# Reading an antibody interface on ribosomal protein uS15

The target is small ribosomal subunit protein uS15: MSVTKEKIEELTKEFGENENNSGATETQIAIFTERIRNITSHLKQNKKDHSGRRGLVILVSKRRRLLDYLRKNNVDGYKNILEKLKIRK

The starting antibody Fv, numbered sequentially along each chain: VH: QVQLVQSGAEVKKPGASVKVSCKAFGYTLTFYGMHWVRQAPGQGLEWVGWIDPSSGETNYAQKFQGRVTMTRDTSISTAYMELSRLRSDDTAVYYCARSGGLLEAFNIWGQGTMVTVSS VL: DIQMTQSPSSVSASVGDRVTIACRASESIVIFLNWYQQRPGKAPQLLIYAAVLRGSGVPSRFSGSGSGTDFTLTINSLQPEDFATYYCQQGIEYPVTFGGGTKLEIK

Structure prediction before any mutation:
């Protein structure tokens, strides 16, 4: 499930441009979070979209890896992203 | 090494309260949700509730509303579950479990605390 | 509340067998289904999350499948250490709910 160009720009401005390239990681997490939310809503209505399900699994796995990286390398960035995106702990 | 270490076994009389502690090692307590799950002897797993250690927000199973309180002390990396007005059917092993992020998978579990309620 | 139903409640099998365990949700949980293994006297341990993803250190003989309401845990080439009780759990909403468990016993 795609994220609009406008939303990507919004997320990039909000989470990008931070010191130490952590903004790039935070931006990726934000984009993946939006995609996960969009695909989850879609799949509740479209039970037989097996490609969408596989895509959702991949995104969940990738976002988990990025969150793990951020937690180990930028504690303040990690706290910030969880709070701003309302990622359920 | 990430682990959760719980307080020791408790024996209580009906009507008493119990407070079980769960100390987190190897990670920052406020980065993950903390769940409590119990298991009566020979029975399955039953969710008691959850706390967000950063905000203190909680969500309790309806069965335990009004009898359970979940708290934490972030300065000592410890979560607590207190269950009041104990009954014999509260006899169970009580586990704390850390959620694995978005999917509420419980990827780290404490060793369990046996709470025995007998007259 | 989302009810989780496991079947069978118990199964007897031999080392080397292939075992399947079913889990059904009362409404769609998309992919947000987790599986746990509990050996006697021990805490549960995560096996599978997101219906199909193996937890850390979990052997490849464990696999999960399904989405929506119907899910399956498969254990290929059963080993002696796999005789345990298995639980499914939905992670999409509160209250969190577990299946009733499936006890896997040695034949």

Every structure and outcome here is a computed prediction, and none has been checked by experiment.

## 1. Heavy 104

Heavy E104, in CDR-H3, has no lasting target contact. Does E to V at position 104 matter?

The candidate scores below the start and cannot be placed confidently. The contacts don't explain this, though negative charge may help against so basic a target.

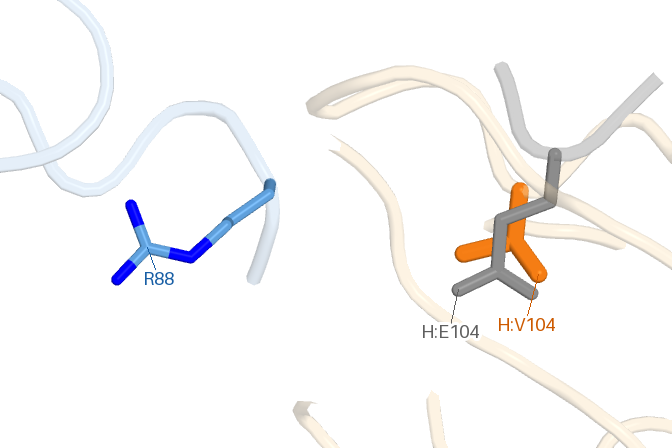
Heavy E to V at position 104, with the old side chain gray, the new orange and target R88 blue. Only one of the repeated predictions is pictured each time, with dashes for its possible hydrogen bonds; only those that persist from model to model count as bonds in the text.

## 2. Heavy 33

Heavy G33, in CDR-H1, grazes target K89. What comes of G to D at position 33?

A predicted loss follows, with no reliable pose. Despite the positive charge nearby, there may be no room for a side chain.

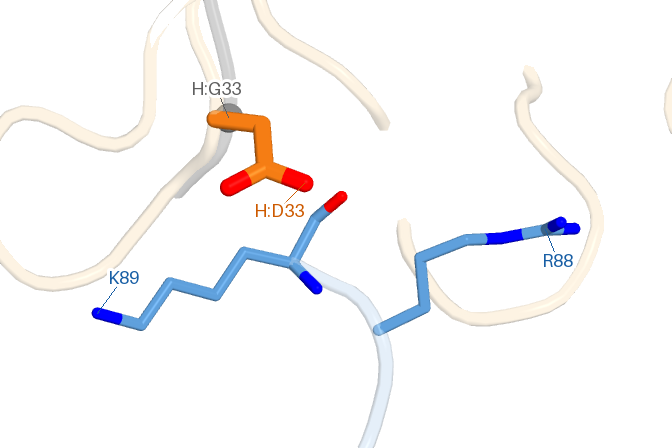
Heavy G to D at position 33, overlaid on the earlier pose beside target R88 and K89.

## 3. Heavy 99, light 30 and 92

Heavy S99 brushes target K89, light V30 rests on target L43 and K44, and light I92 skims that same K44. What about heavy S to E at position 99, light V to Y at position 30 and light I to E at position 92?

Together they score below the start. The placement is uncertain, and no single swap can be blamed.

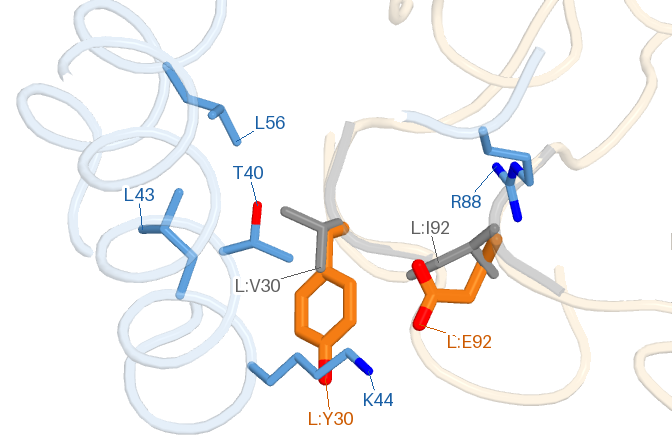
Light V to Y at position 30 and I to E at position 92, overlaid on the earlier pose near target L43 and K44.

## 4. Heavy 31 and 99, light 31

Heavy F31 lies against target R71, V75, Y78 and K79, heavy S99 grazes target K89, and light I31 meets target L56 and V57. How do heavy F to L at position 31, heavy S to E at position 99 and light I to W at position 31 fare?

They bring a predicted loss and no dependable pose. Reshaping both hydrophobic side chains may spoil the fit.

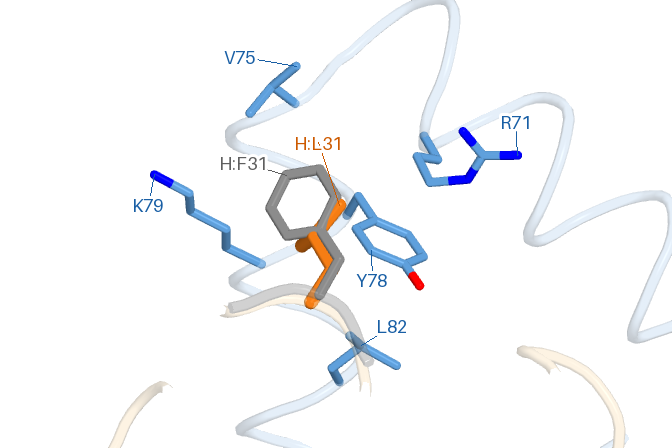
Heavy F to L at position 31, overlaid on the earlier pose near target R71, V75 and Y78.

## 5. Light 31

What if light I to F at position 31 comes alone, where CDR-L1 meets target L56 and V57?

This scores below the start, with its pose unresolved. That helical patch may prefer isoleucine's compact shape.

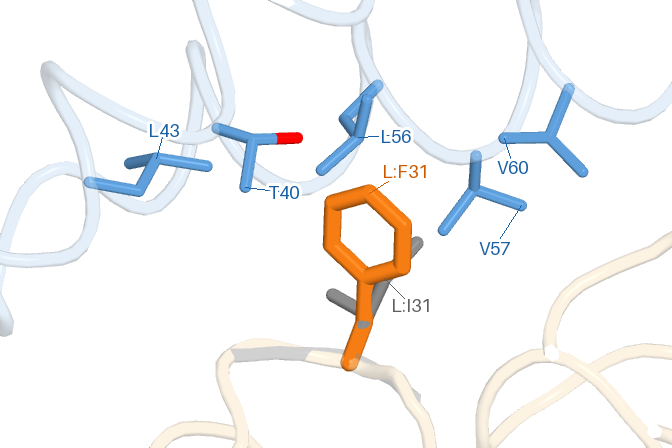
Light I to F at position 31, overlaid on the earlier pose beside target L56 and V57.

## 6. Heavy 52

Heavy D52, in CDR-H2, lies against target K89 in a salt bridge. What does D to L at position 52 do?

The result is a predicted loss, without a trustworthy pose. Leucine cannot pair with lysine's charge, which is the likely cost.

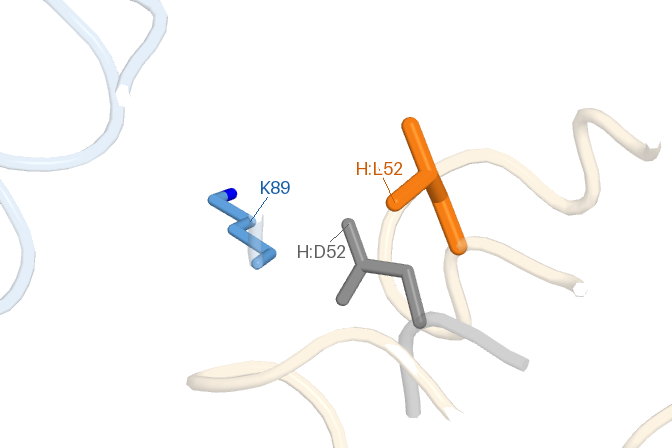
Heavy D to L at position 52, beside target K89.

## 7. Light 91

Light G91, in CDR-L3, makes no consistent target contact. What follows from G to E at position 91?

The candidate scores above the start and becomes the best design so far. The backbone of light E91 hydrogen-bonds to target R88, and light Y94 now rests on that arginine. The glutamate may help indirectly, by settling the loop or adding negative charge.

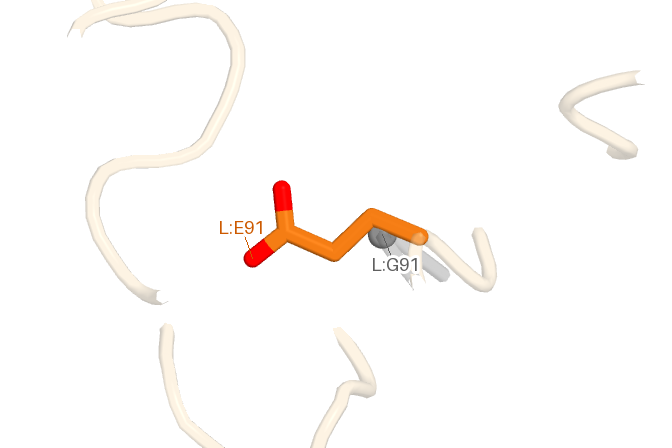
Light G to E at position 91, with no target residue close enough to draw.

## 8. Heavy 32, light 31 and 32

Heavy Y32 hydrogen-bonds to target R71, light I31 touches target R53, L56 and V57, and light F32 meets target T40. What about heavy Y to I at position 32, light I to L at position 31 and light F to R at position 32?

The predicted loss is large, and no clear pose emerges. Removing aromatic rings and adding positive charge could both contribute.

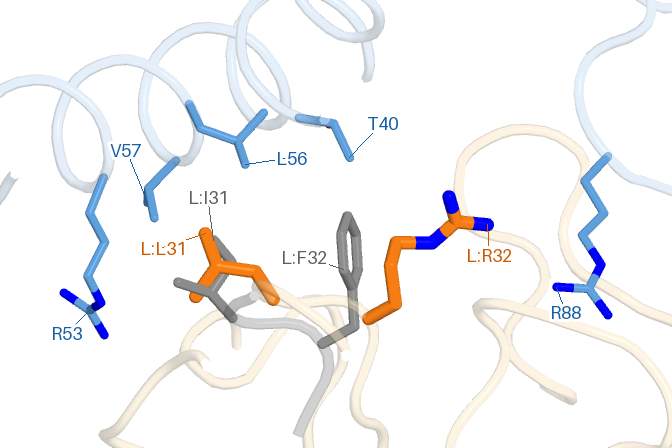
Light I to L at position 31 and F to R at position 32, near target T40, L56 and V57.

## 9. Heavy 31 and 54, light 92

Heavy F31 covers target R71, V75, Y78 and K79, heavy S54 hydrogen-bonds to target K89, and light I92 skims target K44 and R88. Where do heavy F to W at position 31, heavy S to E at position 54 and light I to D at position 92 lead?

The candidate scores about level, so the swaps are not kept. Heavy E54 forms salt bridges with target K79 and K89, and light D92 with target K44, but heavy W31 rests only on target R71. New charge pairs may offset lost packing.

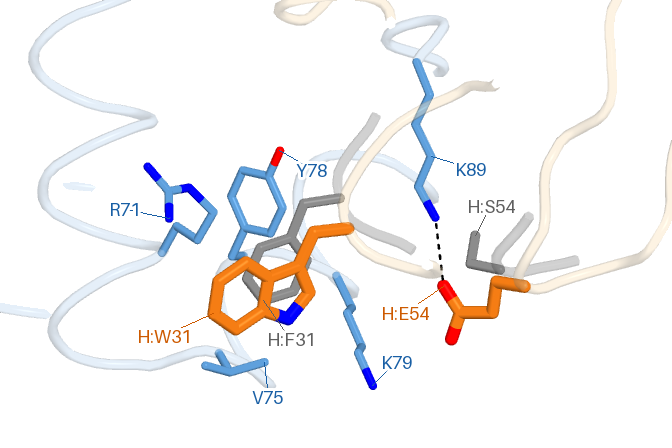
Heavy F to W at position 31 and S to E at position 54, near target R71, K79 and K89.

## 10. Heavy 102

Heavy L102, in CDR-H3, just reaches target R88. How does L to E at position 102 compare?

It gives a predicted gain and is carried forward. Heavy E102 forms a salt bridge with target R63, lies against target I87 and R88, and hydrogen-bonds to the latter's backbone. Light F32 gains target L56, while heavy D52 and L103 lose some packing. An acid probably suits these arginine-rich surroundings better than leucine.

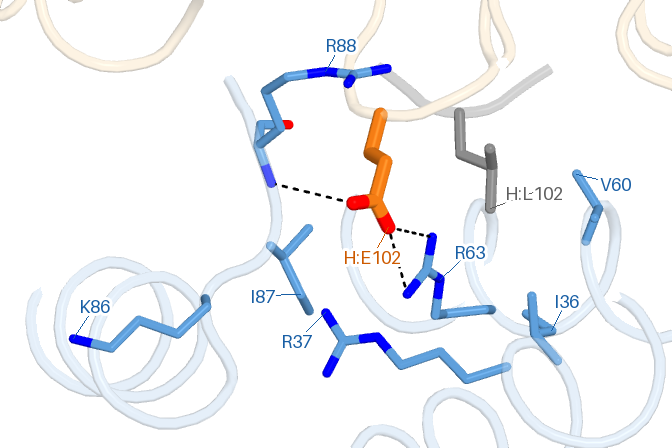
Heavy L to E at position 102, among target R63, I87 and R88.

## 11. Heavy 32 and 107, light 96

Heavy Y32 leans on and hydrogen-bonds to target R71, whereas heavy N107 and light V96 lack stable target contacts. What happens with heavy Y to F at position 32, heavy N to D at position 107 and light V to L at position 96?

This scores far below the best design so far. The pose shifts, none of the new residues holds the target, and heavy F31 loses target R71. The missing tyrosine hydroxyl is a plausible cause, though it is not tested alone.

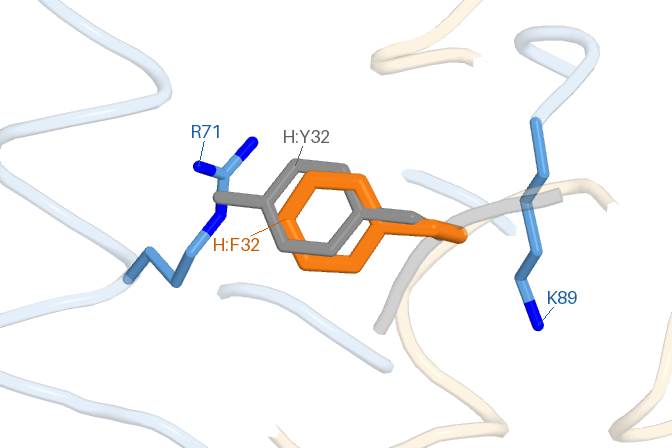
Heavy Y to F at position 32, with target R71 and K89.

## 12. Heavy 31, 52 and 101

Heavy F31 sits on target R71, V75 and Y78, heavy D52 pairs with target K89, and heavy G101 brushes target R88. What do F to Y at position 31, D to E at position 52 and G to D at position 101 produce?

They produce a large predicted loss and no credible placement. Each swap adds bulk, so crowding is possible.

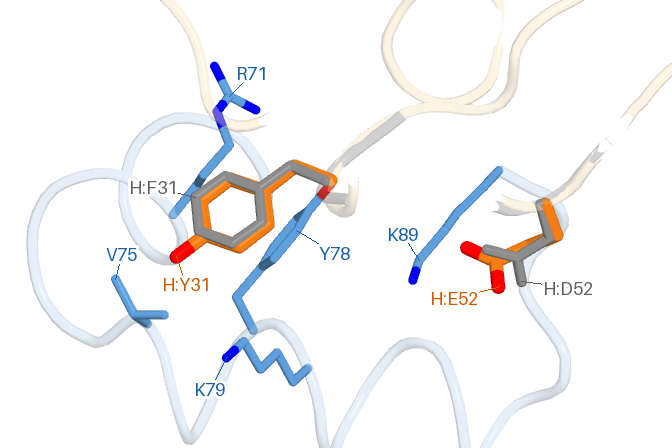
Heavy F to Y at position 31 and D to E at position 52, overlaid on the earlier pose near target Y78 and K89.

## 13. Heavy 31, 54 and 100

Heavy F31 occupies the same patch, heavy S54 hydrogen-bonds to target K89, and heavy G100 has no regular partner. How about F to Y at position 31, S to K at position 54 and G to E at position 100?

The combination scores far below the best design so far. Heavy Y31 moves to target K79, heavy K54 pairs with target E83, and heavy E100 pairs with target R64 but approaches the like-charged target D68. Heavy D52 loses its bridge to target K89, suggesting that new salt bridges need not repay disrupted ones.

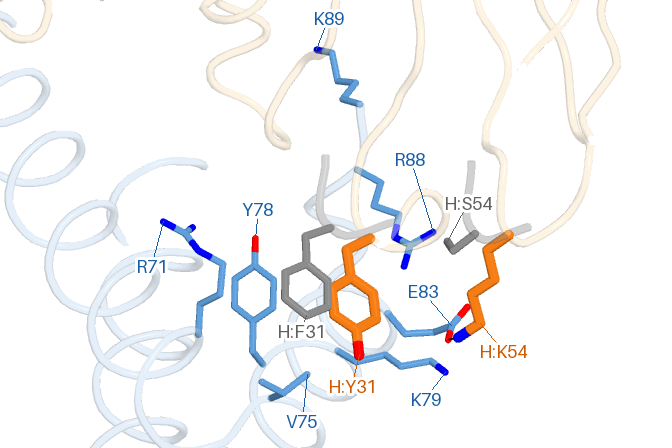
Heavy F to Y at position 31 and S to K at position 54, near target K79, E83 and K89.

## 14. Heavy 31 and 107, light 94

Heavy F31 still meets target R71, V75 and Y78, heavy N107 has no firm contact, and light Y94 rests on target R88. What comes of heavy F to Q at position 31, heavy N to D at position 107 and light Y to F at position 94?

A predicted gain makes this the best design so far. Heavy Q31 keeps hold of target Y78 and hydrogen-bonds to the backbone of target R71. Heavy D107 bridges to target R64, and light F94 stays on target R88. Heavy E102 switches its salt bridge from target R63 to R88, and heavy L103 regains target V60. The added polar contacts may explain the gain, but no swap earns the credit alone.

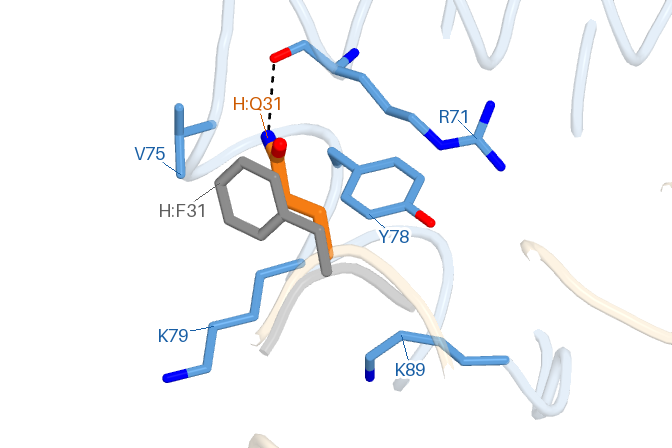
Heavy F to Q at position 31, near target R71, V75 and Y78.

## 15. Heavy 33

Heavy G33 remains at the edge of target K89. What does G to I at position 33 bring?

It brings a large predicted loss, with no settled pose. Since aspartate also fares poorly here, the position probably needs glycine's small size or backbone freedom.

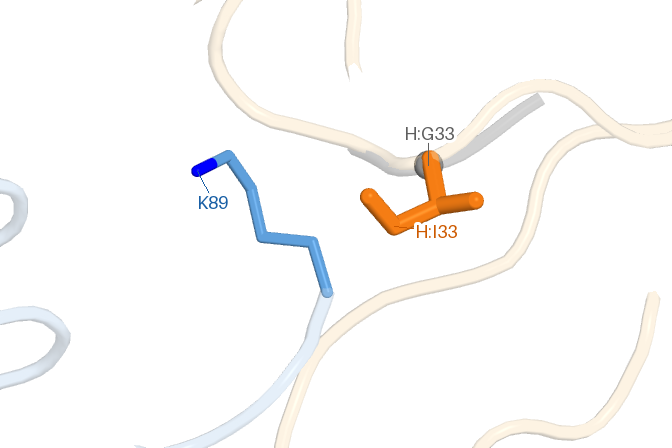
Heavy G to I at position 33, overlaid on the earlier pose beside target K89.

## 16. Heavy 52

Heavy D52 retains its salt bridge to target K89. How does D to Q at position 52 fare?

It scores far below the best design so far. Heavy Q52 touches the lysine without a charge pair, and heavy E104 and D107 lose their bridges to target R64. The short acid may position the wider interface.

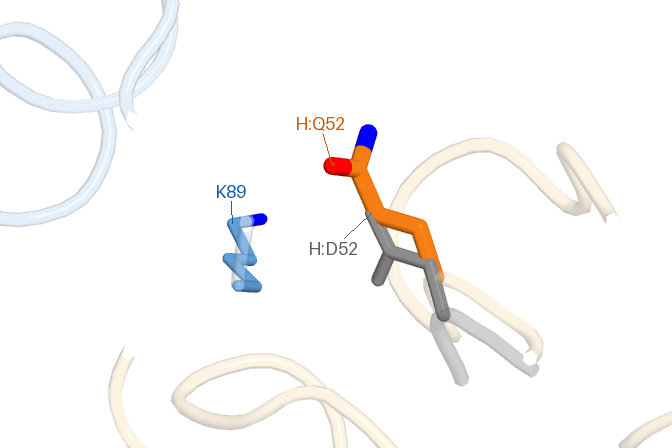
Heavy D to Q at position 52, beside target K89.

## 17. Heavy 32, 52 and 100

Heavy Y32 leans on target R71, heavy D52 pairs with target K89, and heavy G100 skims target R71, R88 and K89. What follows from Y to E at position 32, D to Y at position 52 and G to E at position 100?

The predicted loss is large. In a shifted pose, both new glutamates bridge to target R71, but heavy Y52 only grazes target E83, and heavy Q31 and S54 lose their hydrogen bonds. Releasing target K89 may outweigh the new pairings.

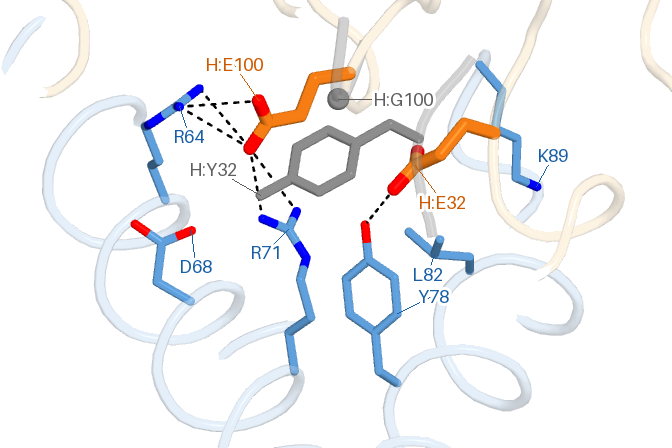
Heavy Y to E at position 32 and G to E at position 100, near target R64, D68, R71 and Y78.

## What uS15 wants from a binder

Candidate 14 is the overall best and scores far above the start, with a confidently modelled interface. It carries heavy Q31, E102 and D107 with light E91 and F94.

Its sequence: VH: QVQLVQSGAEVKKPGASVKVSCKAFGYTLTQYGMHWVRQAPGQGLEWVGWIDPSSGETNYAQKFQGRVTMTRDTSISTAYMELSRLRSDDTAVYYCARSGGELEAFDIWGQGTMVTVSS VL: DIQMTQSPSSVSASVGDRVTIACRASESIVIFLNWYQQRPGKAPQLLIYAAVLRGSGVPSRFSGSGSGTDFTLTINSLQPEDFATYYCQQEIEFPVTFGGGTKLEIK

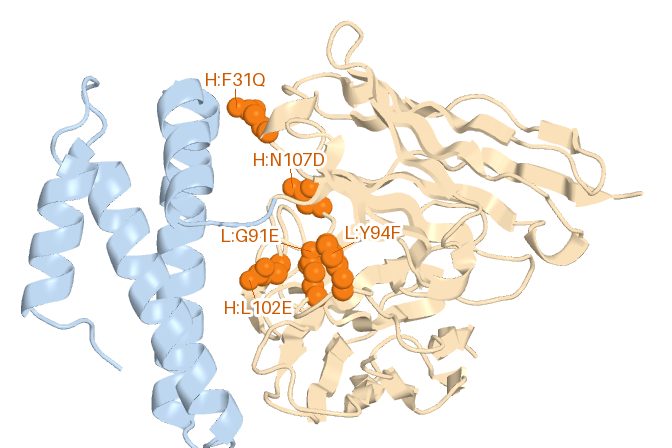
The final complex, with the target pale blue, the binder pale orange and side chains that differ from the start as orange spheres.

The predictions favor well-placed acids facing the target's basic residues: heavy D52 at target K89, heavy E102 at target R88, and heavy E104 and D107 at target R64. Light E91 also helps, perhaps indirectly. Polar heavy Q31 and S54 supply hydrogen bonds, while aromatic rings lie against arginines, with heavy Y32 on target R71 and heavy W50 and light F94 on target R88. Hydrophobic light V30, I31 and F32 cover the helical surface around target T40, L43, L56 and V57.

They disfavor adding a side chain at heavy 33, replacing heavy D52, making heavy 104 hydrophobic or putting a ring at light 31. Heavy Y32 also seems worth keeping, though it is only changed alongside other swaps. Extra salt bridges bring no predicted gain in the candidates that give up the hold on target Y78 or the pairing of heavy D52 with target K89.